# Tuning a minibinder against a Thermus heavy-metal-associated domain

The target is a heavy-metal-associated domain-containing protein from Thermus.

Target sequence: MNRVLIGIRGEPTPEGMERILKALRDLEGTSQVQATGPAQVLVEYDPQVLTVMDLLRTIREQGFLAGML

Starting binder sequence: SEEAERLIEEALDDLASNGGISDEELEKFRTILEEVVVRLPSMSIEELLEMVEEFVEIYFWFRGIDDEEEYEEILRSLEDFVYRLRDIEEEEQ

Predicted complex (target, then binder):
């Protein structure tokens, strides 16, 4: 398992954060997804299934720019 | 493999020396390099090159960096790594 802390530009609304968390949790290969701050998400994932780029793309699909912290 | 680990450290050294990447930022690049190693058996060379290019684009965009020379140096380092890793895999087949 890999673990990454992701920062989200433009602090999402609570509704936006819930969309991000749901989208990440719906991915095959994530094991834990939690908001660790109003613009921070901690993700645990299987590197055999997902890359960090898959996570960032997923967040962008929800309308947010994200990067590794 | 021991060879892949060596290539990772060489790439990180190149990024620090030629790309100007700080020690704190190098860990982000270590993450992508390690993921390239893990995904090598399941992704084509073209897919791996596209992945590293996209990583650099997002890195620059998220950080607000607009330095074409730095971008090209970092991209070169990552692409060189992908090609070298492919060569090792072919030798180990």
């Amino acid at each position: 398992m890999n673990r990454v802390l992701i920062g989200i530009r433009g602090e999402p609304t609570p509704e936006g954060m819930e969309r991000i968390l749901k989208a990440l949790r719906d991915l095959e290969g994530t094991s834990q997804v939690q908001a660790t701050g109003p613009a921070q998400v901690l993700v645990e994932y299987d590197p055999q299934v997902l890359t960090v780029m898959d996570l960032l793309r997923t967040i962008r699909e929800q309308g947010f720019l994200a990067g590794m912290l | 493999s021991e060879e892949a680990e060596r290539l990772i450290e060489e790439a990180l050294d190149d990024l620090a020396s030629n790309g100007g990447i700080s020690d704190e930022e190098l860990e982000k690049f270590r993450t992508i390099l390690e993921e390239v190693v893990v995904r090598l058996p399941s992704m084509s060379i073209e897919e791996l090159l596209e992945m590293v290019e996209e990583f650099v684009e997002i890195y620059f965009w998220f950080r607000g960096i607009d330095d074409e020379e730095e971008y090209e140096e970092i991209l070169r380092s990552l692409e060189d790594f992908v090609y070298r890793l492919r060569d090792i895999e072919e030798e180990e087949q």

All structures and binding outcomes here come from computation, with no experimental measurement behind them.

## 1. E35V and F55M

Problem: How does the starting binder, the first baseline, respond to E35V in helix 2 and F55M in helix 3?

Solution: The predicted loss is large, and the variant cannot be placed reliably on the target. It gives up Glu35, which hydrogen-bonds to the target's Tyr45 and Val52 backbone, and Phe55, which rests against target Met53 and Met68. Either mutation could be responsible.

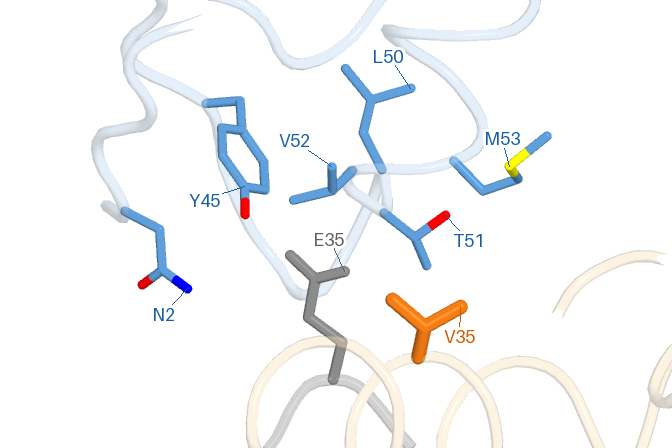
E35V near target Tyr45, Thr51 and Val52, with the old side chain gray, the new one orange and target residues blue. Each close-up shows one of several predicted models, with close polar atoms joined by dashes; the text goes by what most predictions agree on, which may be fewer bonds.

## 2. V38Q, E54D and F62L

Problem: What happens with V38Q in helix 2, plus E54D and F62L in helix 3?

Solution: The modelled interaction gets much weaker, leaving no trustworthy structure. In the baseline, Val38 meets the target's Pro47 and Gln48, Glu54 forms a salt bridge with target Arg57, and Phe62 covers target Gly7, Arg9 and Leu65 through Gly67. The shorter Asp54 and Leu62 may lack the necessary reach.

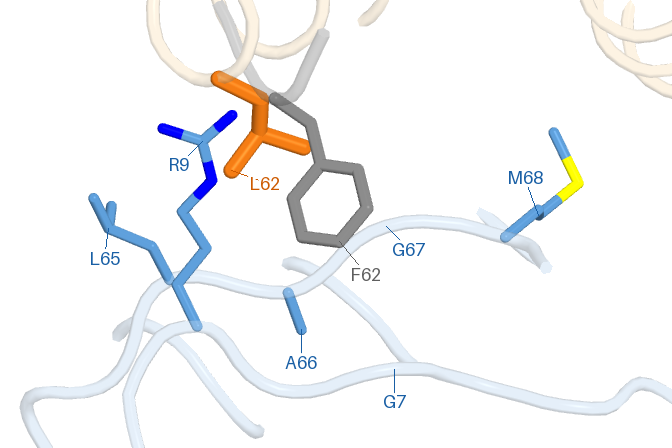
F62L beside target Gly7, Arg9 and Ala66.

## 3. K28Y and F55I

Problem: How does the binder fare with K28Y and F55I?

Solution: Another large predicted loss follows, with the binding geometry uncertain. Lys28 normally hydrogen-bonds to the backbone of target Met68, which Phe55 also touches. Changing both may undermine the hold on that strand.

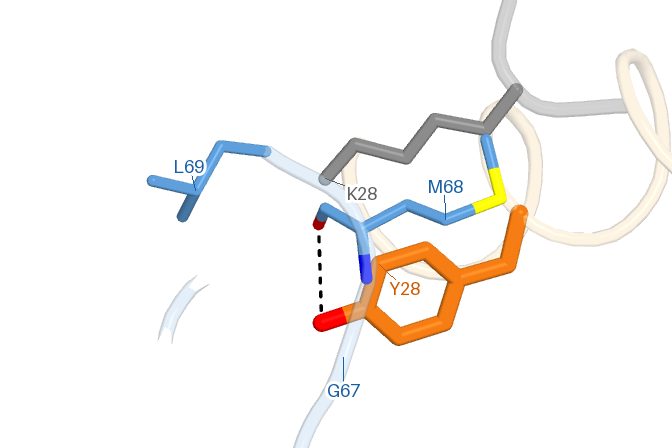
K28Y beside target Met68 and Leu69.

## 4. V38L and F62L

Problem: What do leucines do at both binder positions, V38L and F62L?

Solution: The modelled interaction gets weaker. Leu38 keeps the target's Pro47 but loses Gln48, while Leu62 retains only target Arg9 and Ala66. Leucine probably covers this surface less well than a flat ring. The binder's Glu35 also stops resting against target Tyr45.

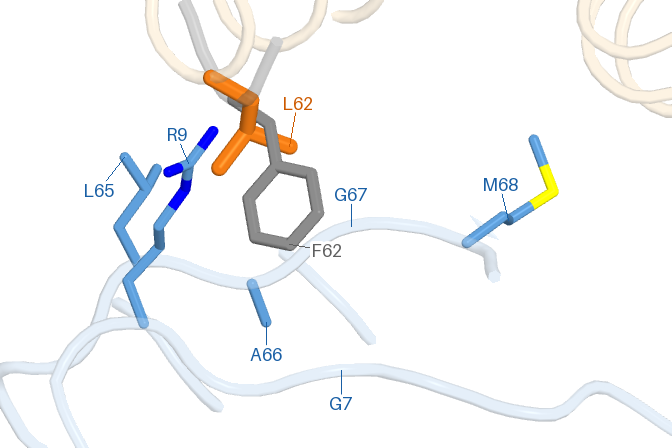
F62L with target Arg9, Leu65, Ala66 and Gly67.

## 5. S42K and I58N

Problem: What follows from S42K in helix 2 and I58N in helix 3?

Solution: A large predicted gain makes this the new baseline. Ser42 has no lasting target contact, whereas Lys42 reaches the backbone of target Gln48. Asn58 keeps isoleucine's contact with target Met53 and adds a hydrogen bond to the target's Ala66 backbone. Both mutations plausibly help by satisfying exposed backbone groups. The binder's Arg39 also gains a hydrogen bond to the Gln48 backbone.

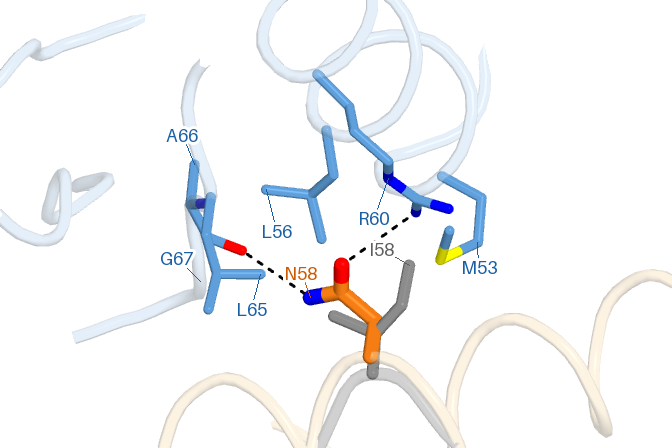
I58N near target Met53 and Ala66.

## 6. E35F and F55Y

Problem: How does the binder take the aromatic mutations E35F and F55Y?

Solution: The modelled interaction gets far weaker. Phe35 touches target Val52 but cannot make the hydrogen bonds that baseline Glu35 forms with the target's Asn2, Tyr45 and Val52 backbone. Tyr55 stays against target Met53 and Met68 but loses Val52. The missing polar network is a likely contributor.

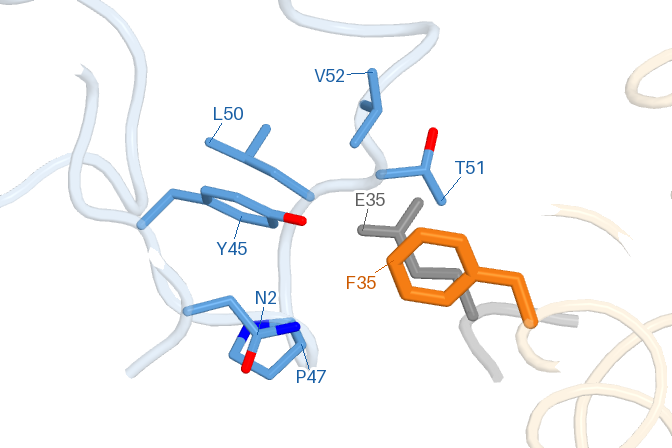
E35F among target Asn2, Tyr45 and Val52.

## 7. E35D, R39M and M51N

Problem: What comes of E35D and R39M in helix 2, with M51N in helix 3?

Solution: The result is a predicted loss. Asp35 keeps the hydrogen bond to the target's Val52 backbone but misses Asn2 and Tyr45. Met39 trades arginine's backbone bond for contact along target Val49, Leu50 and Thr51. Asn51 only grazes target Thr51 and Met53, where the binder's longer, nonpolar Met51 sits snugly.

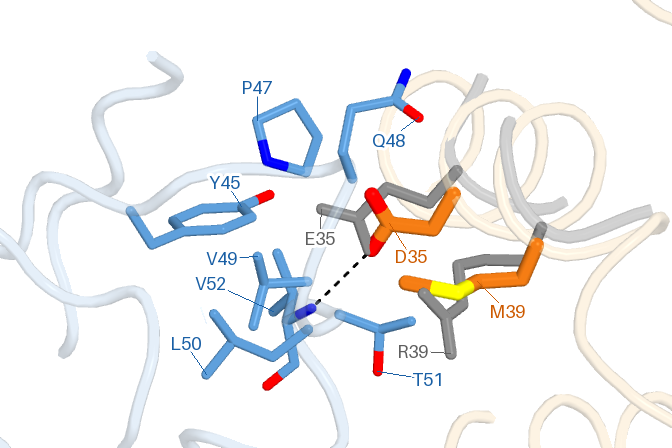
E35D and R39M near target Tyr45, Val49, Leu50 and Thr51.

## 8. E35K, W61F and F62M

Problem: What is the effect of E35K together with W61F and F62M in helix 3?

Solution: Predicted binding falls sharply, and no dependable arrangement emerges. Lysine cannot accept hydrogen bonds as Glu35 does, and the other mutations reshape the binder where it meets target Leu65. Their separate effects are unknown.

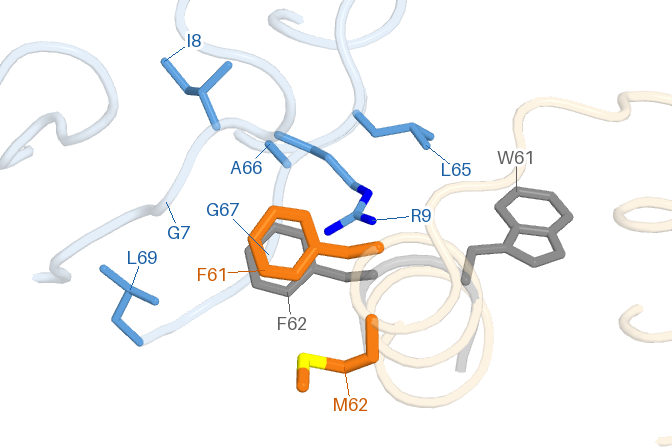
W61F and F62M near target Arg9, Leu65 and Ala66.

## 9. K28F, M51V and W61I

Problem: How do K28F, M51V and W61I affect the binder?

Solution: The modelled interaction is about unchanged, so the baseline stays. Phe28 lies against target Met68 and Leu69 without lysine's hydrogen bond, Val51 only brushes target Thr51 and Met53, and Ile61 still meets target Leu65. These positions seem tolerant, although opposing effects could cancel.

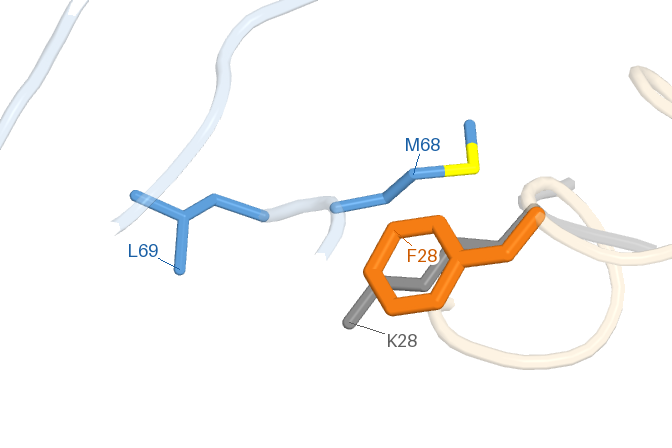
K28F next to target Met68 and Leu69.

## 10. E35L and K42I

Problem: What happens when E35L and K42I remove charges from helix 2?

Solution: This variant shows a predicted loss. Leu35 contacts target Pro47, Thr51 and Val52 but makes none of glutamate's hydrogen bonds. Ile42 gives up the bond to the target's Gln48 backbone. Nonpolar contact appears to be poor compensation at these sites.

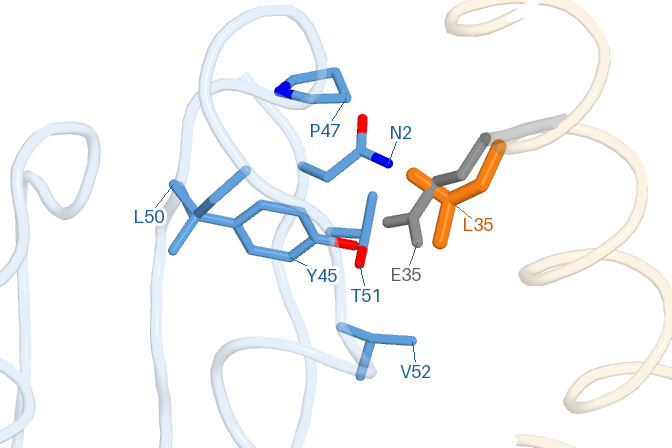
E35L near target Tyr45, Pro47, Thr51 and Val52.

## 11. T31V and W61E

Problem: How does the binder respond to T31V in helix 2 and W61E in helix 3?

Solution: The modelled interaction gets stronger, and both mutations enter the baseline. Val31 touches target Val52 and Met68 as threonine does, with a methyl replacing the hydroxyl, which may suit those nonpolar neighbours. Glu61 keeps contact with target Leu65 and forms a salt bridge with target Arg60, while the binder's Glu54 loses its own bridge to that arginine. Neither mutation can be credited alone.

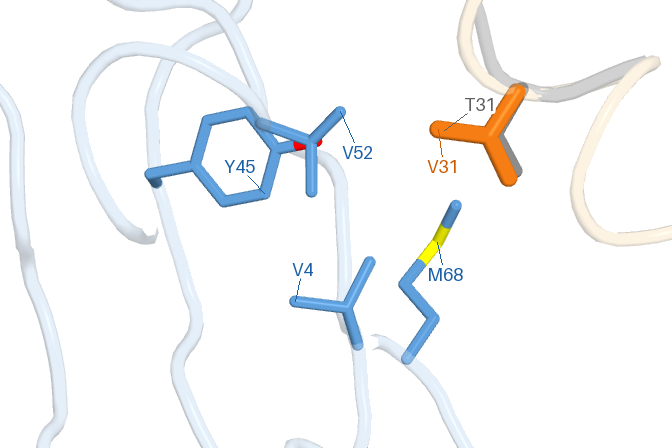
T31V beside target Val52 and Met68.

## 12. E54R, E61Y and F62M

Problem: What do E54R, E61Y and F62M do to helix 3?

Solution: They bring a predicted loss. The salt bridges to target Arg57 and Arg60 disappear, and Arg54 puts positive charge near an already positive helix. Tyr61 makes a backbone hydrogen bond to target Arg9, but Met62 loses the target's Gly7, Arg9 and Leu69. Both charge and coverage may matter.

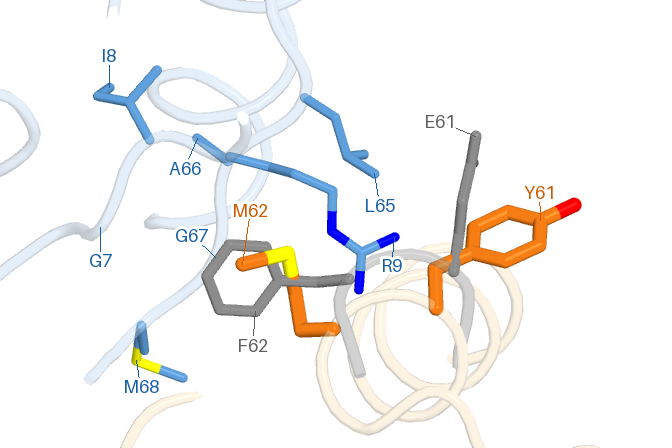
F62M and E61Y near target Gly7, Arg9 and Leu65.

## 13. E35L and E61D

Problem: What results from pairing E35L with E61D?

Solution: The predicted loss is large. Asp61 preserves the bridge to target Arg60 and the contact with Leu65, whereas Leu35 touches only target Thr51. The binder's Val31, Val38 and Arg39 also lose contacts, suggesting that the hydrogen bonds at position 35 help seat helix 2.

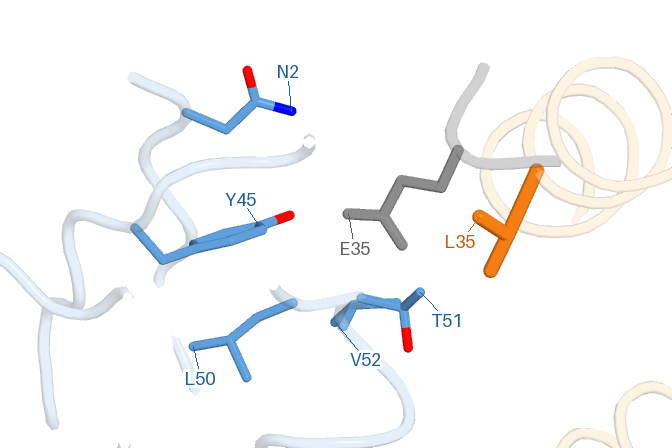
E35L with target Asn2, Tyr45 and Thr51.

## 14. I32K and E61Q

Problem: How do I32K in helix 2 and E61Q in helix 3 play out?

Solution: The modelled interaction weakens greatly. Lys32, like Ile32, only skims the target, but brings charge near its Met53. Gln61 replaces the salt bridge to target Arg60 with a hydrogen bond. The binder's Val31 slips from target Val52, and its Glu35 no longer rests against Tyr45. These modest shifts do not fully explain so large a drop.

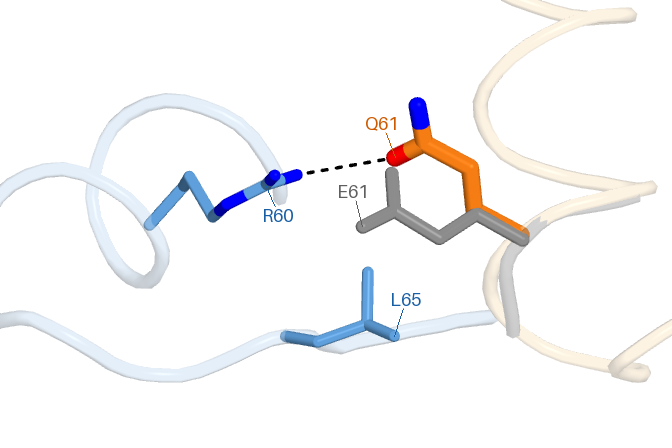
E61Q beside target Arg60 and Leu65.

## 15. E35R and F55Y

Problem: What happens when E35R accompanies F55Y?

Solution: A large predicted loss results. Arg35 touches only target Pro47, abandoning glutamate's hydrogen bonds, and Tyr55 again loses target Val52. The binder's Lys42 also releases the target's Gln48 backbone. The charge reversal may displace helix 2, though the tyrosine could contribute.

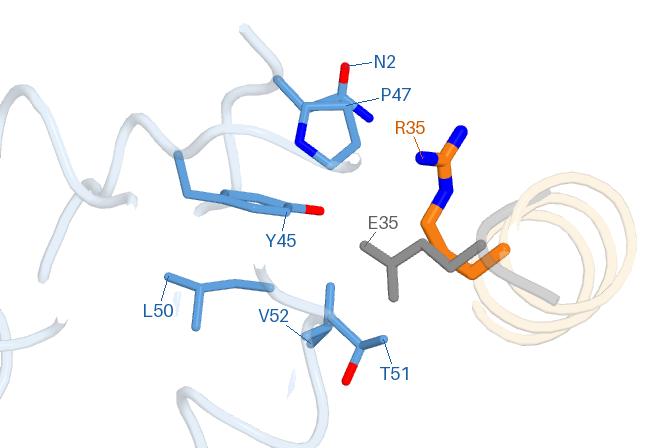
E35R near target Tyr45, Pro47 and Val52.

## 16. F55M and F62Y

Problem: How does helix 3 respond to F55M and F62Y?

Solution: The modelled interaction becomes much weaker. Met55 keeps target Met53 but loses Val52 and Met68, while Tyr62 preserves phenylalanine's contacts except target Leu69. The contacts point more toward position 55, without proving it responsible.

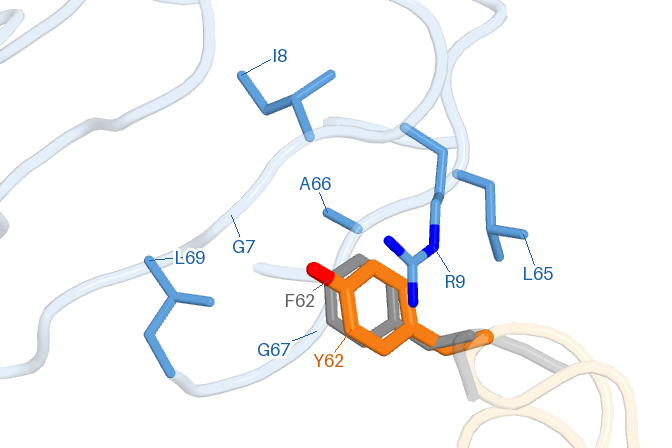
F62Y beside target Gly7, Arg9 and Leu69.

## 17. F55R and E61H

Problem: What is the outcome of F55R with E61H?

Solution: The variant suffers a large predicted loss. Arg55 brings charge to a nonpolar patch and retains only target Met53. His61 touches target Leu65 but forms no bridge to Arg60. Both mutations plausibly worsen the chemical match.

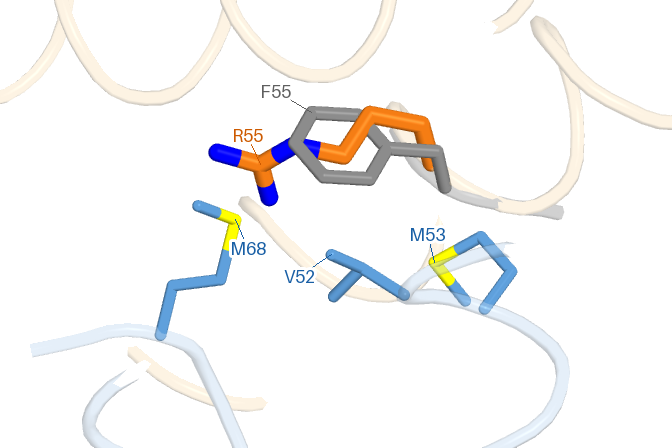
F55R near target Val52, Met53 and Met68.

## 18. I32F, E35D and R39M

Problem: What do I32F, E35D and R39M do together in helix 2?

Solution: They give a predicted gain and are carried into the baseline. Phe32 settles against target Val52, which isoleucine only grazes. Asp35 keeps the hydrogen bonds to the target's Asn2, Tyr45 and Val52 backbone, and Met39 again lies along target Val49 through Thr51.

Variant 7 shares E35D and R39M yet shows a predicted loss. It also carries M51N and lacks Val31, Phe32 and Glu61, so the value of the shared pair probably depends on its surroundings.

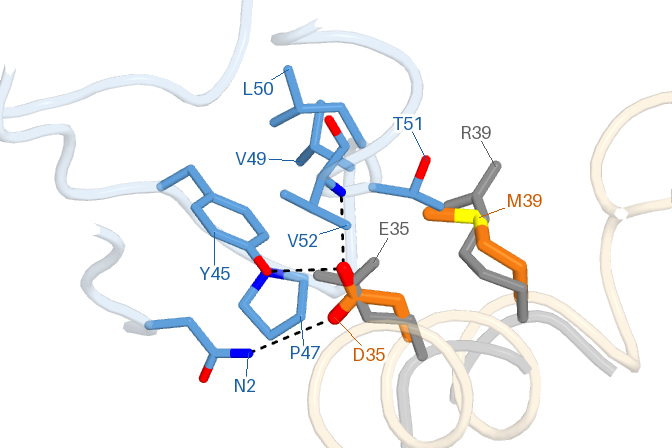
E35D and R39M with target Asn2, Tyr45, Val49 and Thr51.

## 19. I8V and V38A

Problem: What follows from trimming the binder with I8V in helix 1 and V38A in helix 2?

Solution: Predicted binding holds about level, and the baseline is kept. Position 8 has no persistent target contact with either side chain. Ala38 keeps target Pro47 and loses Gln48, apparently at little cost.

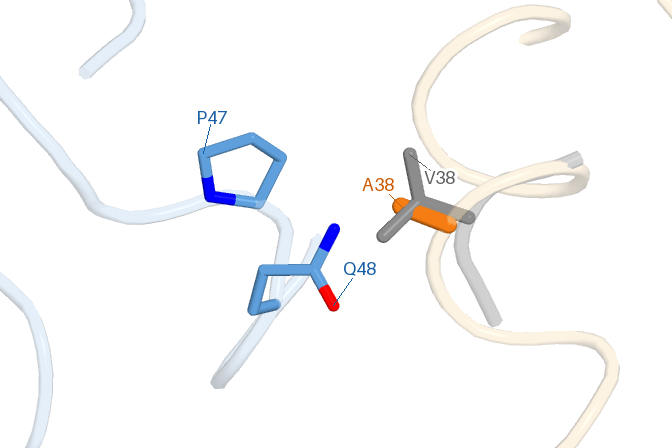
V38A beside target Pro47 and Gln48.

## The resulting design

Variant 18 is the best overall, with a confidently modelled interface and a large predicted gain over the start. It carries T31V, I32F, E35D, R39M, S42K, I58N and W61E.

Final binder sequence: SEEAERLIEEALDDLASNGGISDEELEKFRVFLEDVVVMLPKMSIEELLEMVEEFVENYFEFRGIDDEEEYEEILRSLEDFVYRLRDIEEEEQ

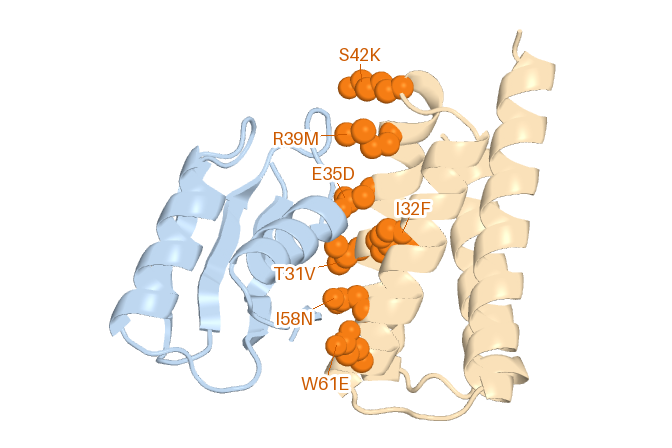
The whole final complex, with the target pale blue, the binder pale orange and side chains that differ from the start as orange spheres.

## What this target wants from a binder

Because the mutations come in groups, these preferences are inferences.

On binder helix 2, the predictions favor an acidic side chain at position 35, hydrogen-bonding to the target's Asn2, Tyr45 and Val52 backbone. Glutamate serves, as does aspartate in a suitable setting. Nonpolar Val31 and Phe32 sit against target Val52, Met39 follows the adjoining loop, and Lys42 bonds to target Gln48.

On helix 3, they favor phenylalanine at position 55, against target Met53 and Met68, and at position 62, across the surface around target Gly7 and Ala66. Asn58 supplies a hydrogen bond to the Ala66 backbone, while Glu54 and Glu61 pair with target Arg57 and Arg60.

Binder positions 8, 28, 38 and 51 tolerate some changes. The predictions argue against nonpolar or positive side chains at position 35, against positive charge at 32 or 54, and against replacing Phe55 or Phe62, since every variant that does any of these shows a predicted loss.